# Designing an antibody Fv against a DUF1450 protein

The target is a DUF1450 domain-containing protein from Bacillaceae, possibly just one domain of it. Its binding site combines a loop, a short helix and neighbouring strands.

Target sequence: METRKGAIKPSFSFCLTNLDMYSGVVEQKLRYKGFKTIEFHCLGLCADCMNGSVAIKDENEIVNPEEWLCSE

Starting antibody: VH: EVQLVESGGGLVQPGGSLRLSCAASGFTLSSYAMHWVRQAPGKGLEWVAATSRGGGYTTYADSVKGRFTISADTSKNTAYLQMNSLRAEDTAVYYCARLQSSGFGAFDYWGQGTLVTVSS VL: DIQMTQSPSSLSASVGDRVTITCRASQSVAILLAWYQQKPGKAPKLLIYSTDKLESGVPSRFSGSRSGTDFTLTISSLQPEDFATYYCQQLFNGITFGQGTKVEIK

Predicted structure:
């Protein structure tokens, strides 16, 4: 276990449909790196969930989690 | 230019059936998730049913599961709500609503509503 | 199910007042919360989506904010046309509405 300097790691919330279609791998990668992930059920109806990899960072900011992870 | 027009409401006896229509214009219905929301007289809003864009997935409020069926006919650009085994508590104005296509949106367009009255 | 509790149920205010309406979620809904305005005999009109995003054509006196599971709709200077009932709606897990807040103009 390695202690990181700095702040608490952000959390990422994923719609179950998006996980199934786009984000499954990046969620697993985030979990292996120690980021908190939260799964929710938007009933498969949310347009953003159907357009590609997407998550809500810190329950506040819509991000592409693949792009976010690469930029860190 | 975007417009939703509900029709098919009316007076029906308990146990009866009714089919509501939601005619869309100014957009392609199958490109959006479509929803039904009802409002009993003097009461608040209650979500009823949804169909995903393209129509491959439907979901219902517990209060109507097994009795109501949402569907769409893309050739007519129209969504439907088939209501069976109607009860007095189903009395409401029924709205159809379109879910925004971006930004984790909400219902940006609503129809005018159609009244369903379930009474002996 | 996620329950949305609005407060107050009703209020009276004067033109020009700052009005706040709150909506509490029974559990996290992240930012997936919307506000609607409904006038008597009319369909609801979307005001705010994703907590604080103003819908096109909605006056800038309307704003939304969040603290945890508490969401607030603010009307910075109440106008005569703002007499209406306001509803919050969560879209995070299923779809549920608050019970409504009636705003009356004195």
């Amino acid at each position: 276990m390695e202690t990181r300097k700095g702040a608490i790691k952000p959390s990422f919330s994923f719609c179950l449909t998006n996980l199934d279609m786009y984000s499954g791998v990046v969620e697993q990668k985030l979990r292996y790196k120690g980021f908190k992930t939260i799964e929710f059920h938007c009933l498969g109806l949310c347009a953003d969930c159907m357009n590609g990899s997407v998550a809500i960072k810190d329950e506040n900011e819509i991000v592409n989690p693949e792009e976010w992870l690469c930029s860190e | 230019e975007v417009q939703l027009v509900e029709s098919g409401g009316g007076l029906v006896q308990p146990g009866g059936s009714l089919r509501l229509s939601c005619a869309a214009s100014g957009f392609t219905l199958s490109s959006y998730a479509m929803h039904w929301v009802r409002q009993a007289p003097g009461k608040g809003l209650e979500w009823v049913a949804a169909t995903s864009r393209g129509g491959g997935y439907t979901t219902y409020a517990d209060s109507v599961k097994g009795r109501f069926t949402i569907s769409a006919d893309t050739s007519k650009n129209t969504a439907y709500l088939q209501m069976n085994s109607l009860r007095a508590e189903d009395t409401a104005v029924y709205y159809c609503a379109r879910l925004q296509s971006s930004g984790f949106g909400a219902f940006d367009y609503w129809g005018q509503g159609t009244l369903v009255t379930v009474s002996s | 199910d996620i329950q949305m509790t609005q407060s107050p149920s009703s209020l009276s205010a004067s033109v020009g007042d700052r009005v706040t309406i709150t909506c509490r979620a029974s559990q996290s809904v992240a930012i997936l919360l919307a506000w609607y305005q409904q006038k008597p005999g009319k369909a609801p009109k979307l005001l705010i989506y994703s907590t604080d995003k103003l819908e096109s054509g909605v006056p800038s006196r309307f704003s939304g904010s969040r603290s945890g599971t508490d969401f607030t709709l603010t009307i910075s200077s109440l106008q005569p046309e703002d007499f209406a009932t306001y509803y919050c709606q969560q879209l995070f897990n299923g779809i549920t509405f608050g019970q409504g807040t009636k705003v009356e103009i004195k």

H: and L: mark the antibody's heavy and light chains, each numbered sequentially; unprefixed residues belong to the target. Every structure and change in binding here is predicted, not measured. Each mutant is made from, and compared with, the current lead.

## The light-chain loops and their heavy-chain neighbours

What is your best estimate: does H:G55F/L:I31M strengthen, weaken or preserve binding?

Prediction: strengthens, and both mutations carry forward. In CDR-L1, L:Met31 keeps isoleucine's packing against Ile56, Asn60 and Ile62 and adds a backbone hydrogen bond with Glu59, perhaps because a flexible side chain lets the loop settle. L:Asn93 also bonds to the His41 backbone. H:55, in CDR-H2, makes no lasting contact with either side chain.

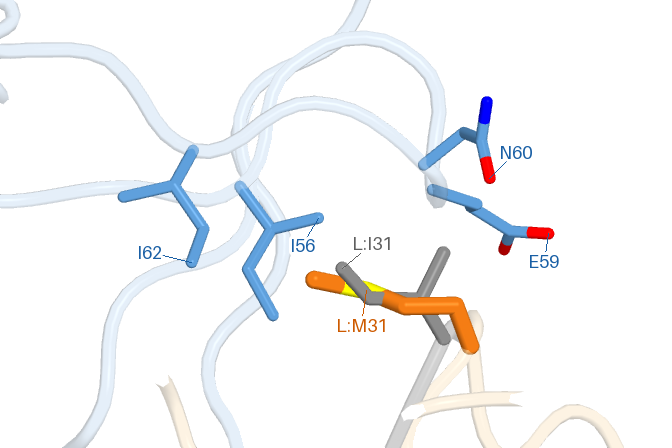
L:I31M beside Ile56, Glu59, Asn60 and Ile62, with the old side chain gray, the new orange and target residues blue. In every panel, a dashed line is a polar contact in that particular model; the text counts only contacts that most of the models share.

Does H:Y57F/L:F92P affect binding?

Prediction: it seems to; binding weakens. Without its hydroxyl, H:57 in CDR-H2 loses a hydrogen bond to His41. L:Pro92 still meets Phe40, but may reshape CDR-L3: the backbone bond to His41 passes from L:Gly94 to L:Asn93. H:Phe104 also loses its bond to Asp48.

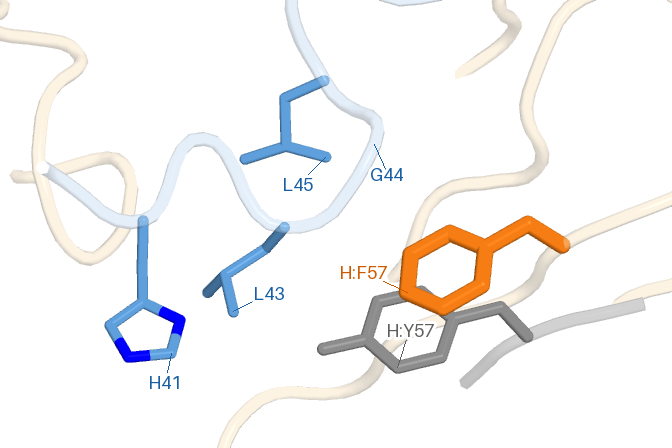
H:Y57F near His41, Leu43, Gly44 and Leu45.

True or false: H:L99P/L:L32R makes a weaker binder?

Prediction: true, much weaker, with no reliable docking. H:Leu99 in CDR-H3 had rested against Leu45, and L:Leu32 in CDR-L1 against Ile56. Proline could distort its loop, while arginine brings charge to a greasy surface.

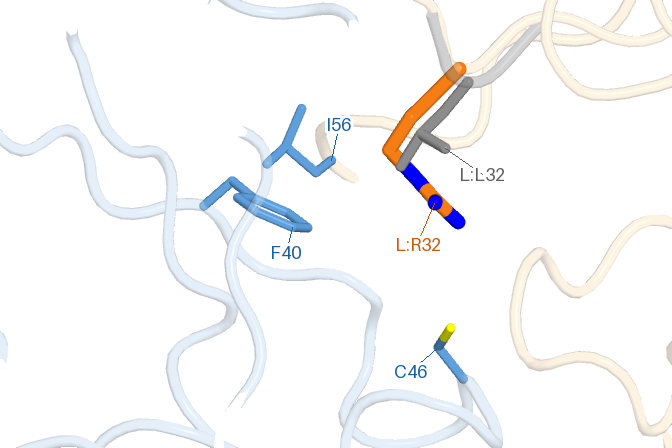
L:L32R overlaid on the earlier pose, near Phe40, Cys46 and Ile56.

Up, down or flat: where does H:F104N/L:M31Y send binding?

Prediction: far down, leaving no dependable pose. In the current lead, H:Phe104 of CDR-H3 nestles among Cys46, Asp48, Cys49, Val54, Ile56 and Ile62. Small, polar asparagine probably cannot fill that space, and tyrosine may crowd the adjoining L:31 site.

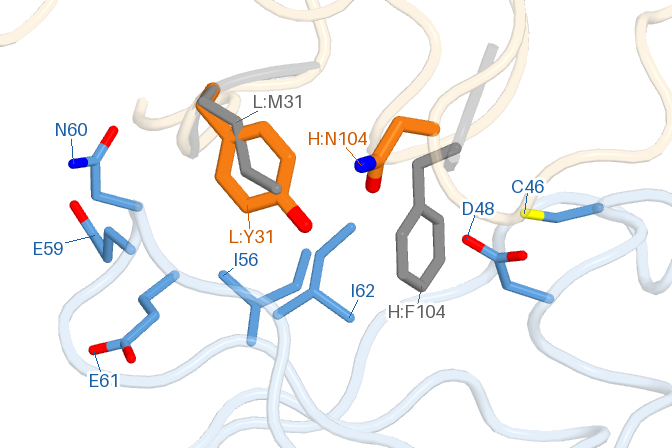
H:F104N/L:M31Y overlaid on the earlier pose, near Cys46, Asp48, Ile56, Glu59 and Ile62.

How does L:A30L/L:L32V fare against the current lead?

Prediction: far worse, and its placement is uncertain. Within CDR-L1, leucine may be too bulky where L:Ala30 met Glu59, and valine too short to reach Ile56.

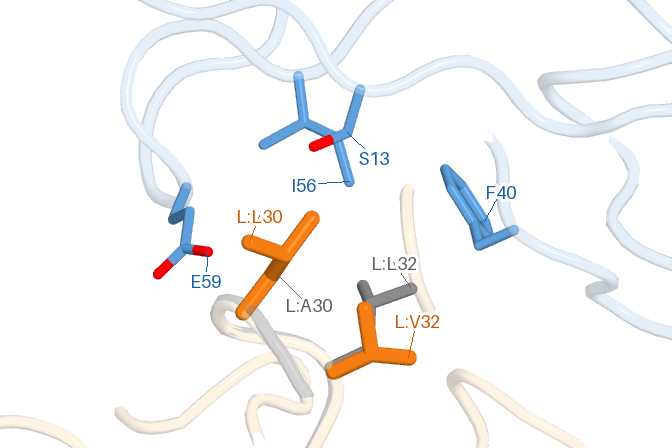
L:A30L/L:L32V overlaid on the earlier pose, near Phe40, Ile56 and Glu59.

With H:L99T/L:F92L, is the complex more or less stable?

Prediction: much less stable, with no convincing arrangement. Both side chains shrink, which could loosen the packing of H:99 on Leu45 and L:92 on Phe40.

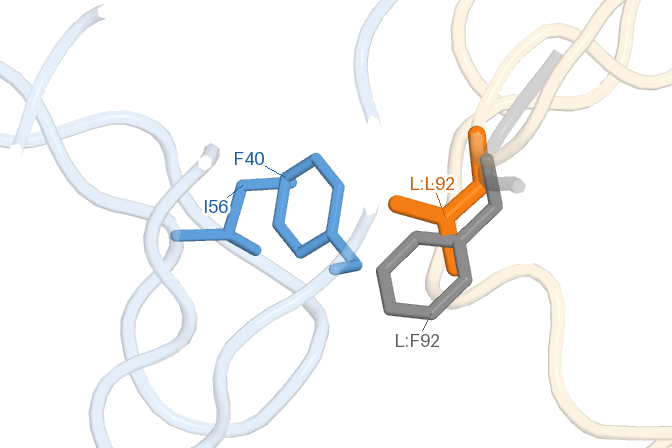
L:F92L beside Phe40 and Ile56.

## CDR-H2 and the surrounding rim

By your estimate, does H:T51S/H:Y57F strengthen, weaken or preserve binding?

Prediction: roughly preserves it, so the current lead stays. H:51 in CDR-H2 only grazes Leu45 either way. H:Phe57 trades the His41 hydrogen bond for packing on Leu43 and Gly44. The hydroxyl looks dispensable, casting suspicion on L:Pro92 in the earlier pairing.

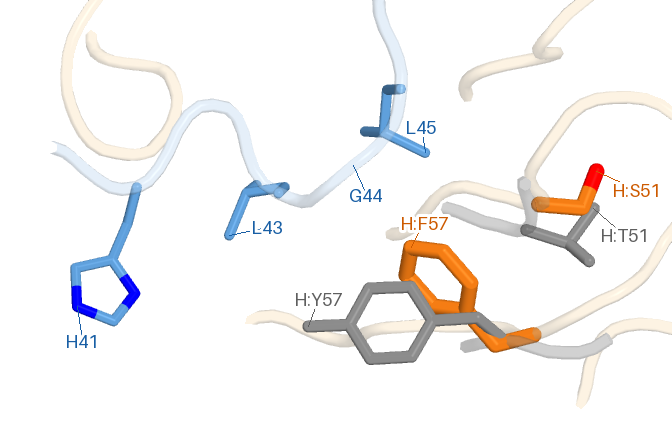
H:T51S/H:Y57F near His41, Leu43, Gly44 and Leu45.

Can you tell whether H:S52F/L:F92M affects binding?

Prediction: binding appears to improve, and this becomes the current lead. Serine at H:52 in CDR-H2 merely brushed Gly44 and Leu45; phenylalanine lies against Leu45 and Met50. L:Met92 retains the Phe40 contact. Covering more hydrophobic surface plausibly helps, though neither mutation is tested alone.

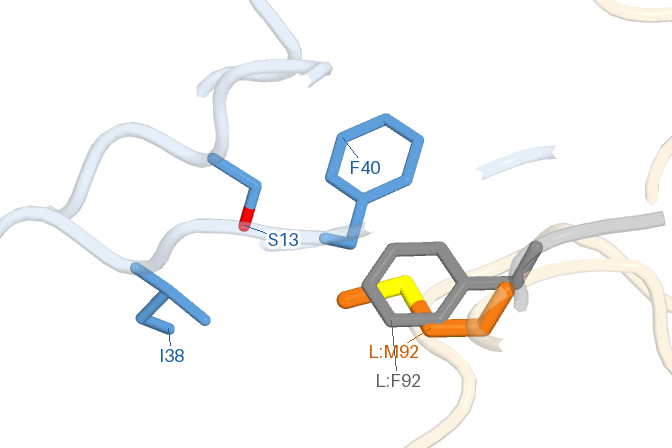
L:F92M beside Ser13, Ile38 and Phe40.

True or false: H:A33W/L:L32Q weakens binding?

Prediction: true, severely, and no pose is trustworthy. H:Ala33 in CDR-H1 sits just within reach of Leu45, perhaps leaving no room for tryptophan. Glutamine puts a polar amide where L:Leu32 met Phe40 and Ile56.

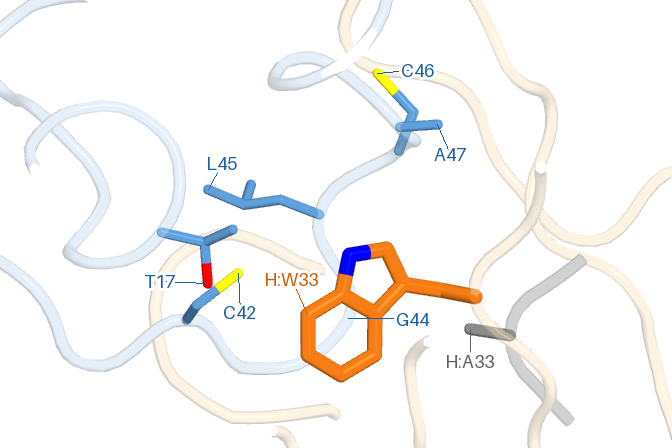
H:A33W near Cys42, Gly44, Leu45 and Cys46.

Does H:Y57I/H:T59N move binding up, down or nowhere?

Prediction: up, and both mutations are kept. In the current lead, H:Tyr57 packs on Leu43 and hydrogen-bonds to its backbone. H:Asn59, also in CDR-H2, takes over that bond while retaining threonine's packing on Leu43, and H:Ile57 settles against Gly44 and Met50. The pair seems to divide the polar and nonpolar work.

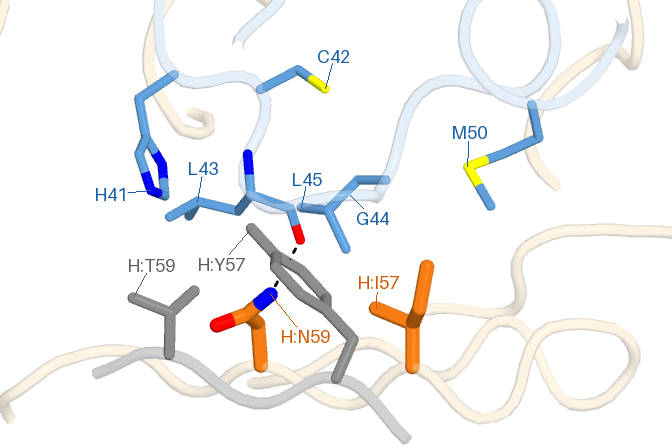
H:Y57I/H:T59N near Leu43, Gly44 and Met50.

How does H:F52M/H:S101N compare with the current lead?

Prediction: it fares worse. H:Phe52 now covers Ala47 and Met50; methionine holds only Met50, suggesting that a broad ring fits better. H:101 in CDR-H3 remains peripheral. Packing of H:Ala50 on Leu45 and H:Phe104 on Cys49 also disappears.

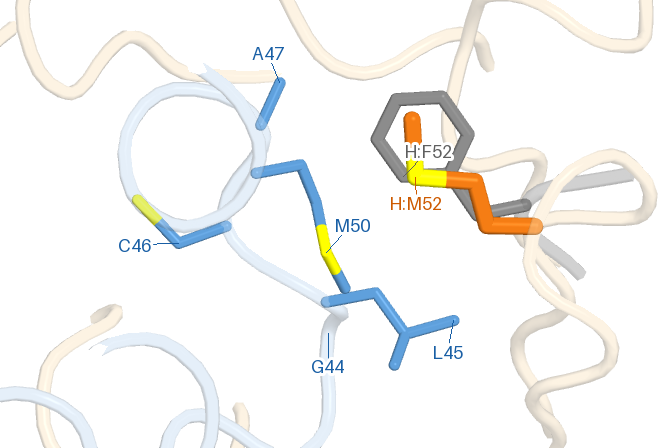
H:F52M beside Leu45, Ala47 and Met50.

## CDR-H3 and the loops around it

Would H:F104T/L:A30F make the complex more or less stable?

Prediction: far less stable, without a credible binding mode. Threonine, like asparagine, probably underfills the H:Phe104 pocket, while phenylalanine at L:30 may collide with Glu59. Either could be responsible.

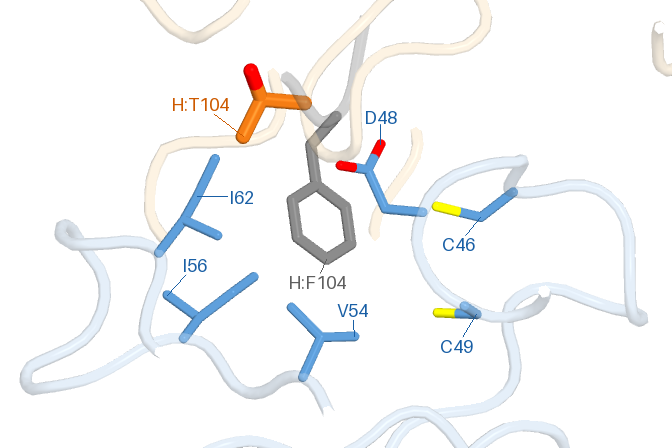
H:F104T overlaid on the earlier pose, among Cys46, Cys49, Val54, Ile56 and Ile62.

Would you estimate that H:I57P/L:G94T strengthens, weakens or preserves binding?

Prediction: weakens. H:Pro57 gives up Gly44 and Met50, and H:Phe55 loses a Met50 contact it had acquired. In CDR-L3, L:Thr94 reaches Leu43 but forfeits glycine's backbone bond with His41. Both mutations restrict the backbone, which may explain these losses.

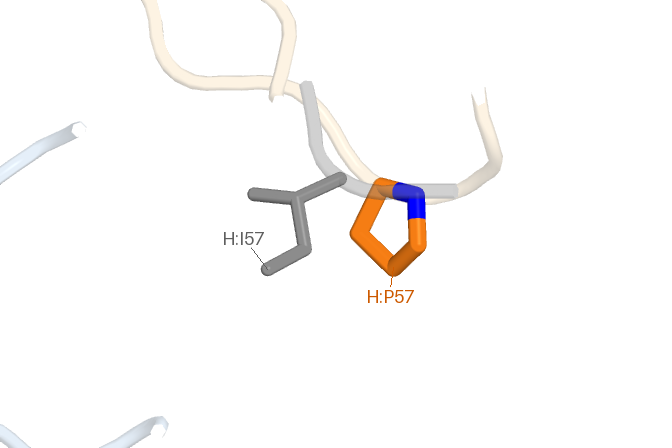
H:I57P with the old binder overlaid on the new pose and no target residue close enough to draw.

Does L:M92I/L:N93I make a difference to binding?

Prediction: it seems to; binding falls sharply and the docking is unresolved. Both original CDR-L3 residues touch Phe40, and L:Asn93 bonds to the His41 backbone. Isoleucine's side chain cannot hydrogen-bond, and adjacent branched residues may strain the loop.

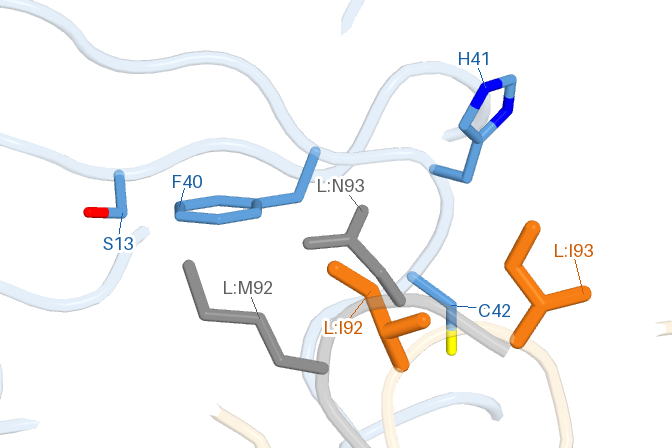
L:M92I/L:N93I near Phe40, His41 and Cys42.

True or false: H:S102A/H:G105S yields a weaker binder?

Prediction: true. In CDR-H3, H:102 still skims Asp48 and H:105 still has no persistent contact, so local contacts do not explain it. Further away, H:Trp47 releases Leu43 and L:Asn93 releases Phe40.

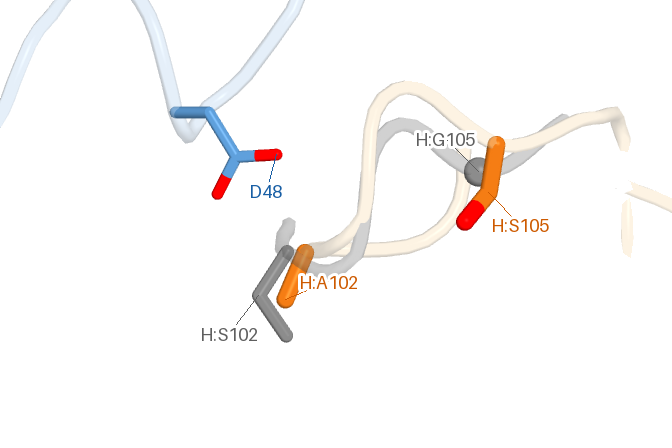
H:S102A/H:G105S near Asp48.

Is binding up, down or flat with H:F52K/L:I95M?

Prediction: down. Charged lysine scarcely reaches Ala47 and Met50, probably a poor substitute for the ring. L:95 in CDR-L3 loses its faint touch on Leu45, while H:Phe104 slips off Cys49 and L:Asn93 off Phe40.

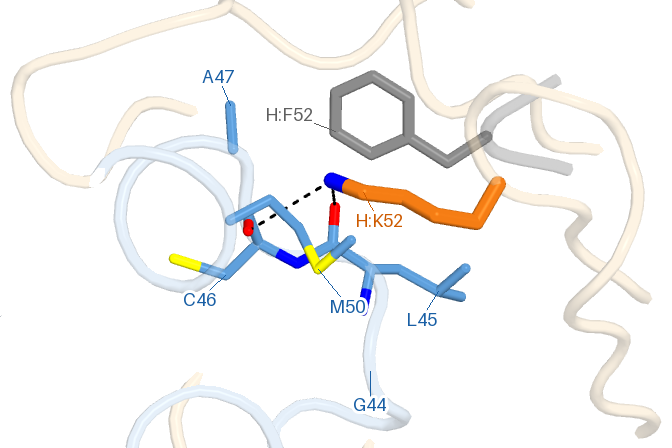
H:F52K beside Leu45, Ala47 and Met50.

How does H:N59G/H:S102N fare beside the current lead?

Prediction: worse. Glycine at H:59 removes both the packing and the hydrogen bond at Leu43. H:102 remains marginal to Asp48, making the missing H:59 side chain the likelier cause.

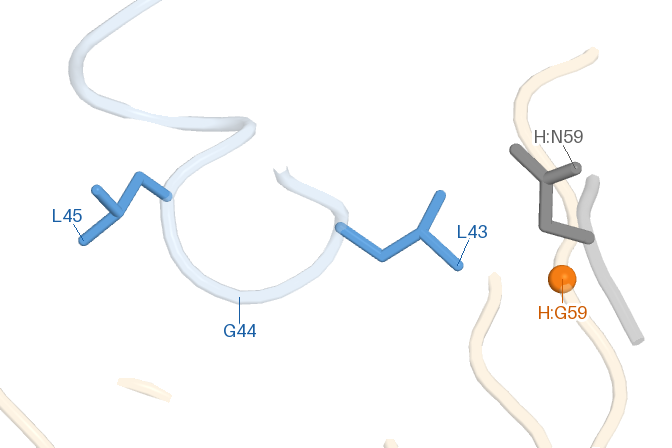
H:N59G near Leu43, Gly44 and Leu45.

If H:L99H/H:S101Q goes in, is the complex more or less stable?

Prediction: more stable, and both mutations are kept. H:Leu99, by now packed against Cys46, gives way to a histidine that hydrogen-bonds to the Leu45 backbone. Unlike proline or threonine, histidine may have the reach and polarity for this bond. H:Gln101 only brushes Ala47 and Asp48, as serine did, and H:Trp47 leaves Leu43.

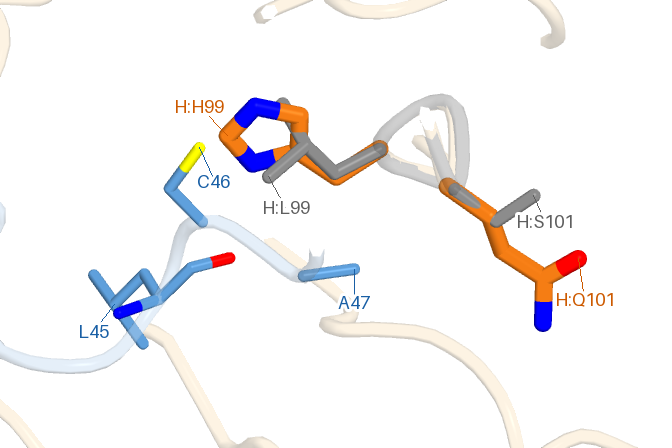
H:L99H/H:S101Q near Leu45, Cys46 and Ala47.

## The whole interface

That mutant is the best overall, predicted to bind far better than the start. It carries H:S52F/H:G55F/H:Y57I/H:T59N/H:L99H/H:S101Q and L:I31M/L:F92M, and its interface is modelled with confidence.

Its sequence: VH: EVQLVESGGGLVQPGGSLRLSCAASGFTLSSYAMHWVRQAPGKGLEWVAATFRGFGITNYADSVKGRFTISADTSKNTAYLQMNSLRAEDTAVYYCARHQQSGFGAFDYWGQGTLVTVSS VL: DIQMTQSPSSLSASVGDRVTITCRASQSVAMLLAWYQQKPGKAPKLLIYSTDKLESGVPSRFSGSRSGTDFTLTISSLQPEDFATYYCQQLMNGITFGQGTKVEIK

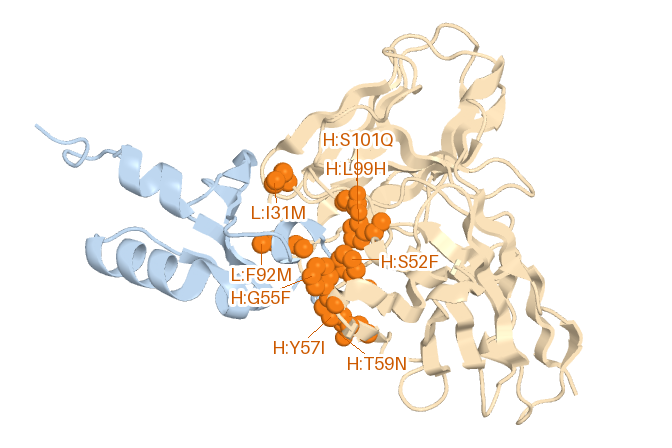
The final complex, with the target pale blue, the binder pale orange and side chains that differ from the start as orange spheres.

What does this target want? Mutations always came in pairs, so preferences at single positions are inferences. The predictions favor hydrophobic cover: H:Phe104 in the pocket lined by Cys46, Cys49, Val54, Ile56 and Ile62; H:Phe52, H:Phe55 and H:Ile57 around Met50; and L:Met31, L:Leu32 and L:Met92 along the Ile56 and Phe40 face.

They also favor partners for the target's exposed backbone: H:Asn59 at Leu43, H:His99 at Leu45, and L:Asn93 and L:Gly94 at His41. Throughout the gains, the backbone of H:Gly103 and H:Phe104 remains a feature to preserve at Asp48, as do L:Ser28 and the salt-bridging L:Arg66 at Glu59.

They disfavor bulk at L:Ala30 and H:Ala33, small polar residues at H:104, charge at H:52, shorter or polar replacements for L:Leu32, and proline in the contacting loops.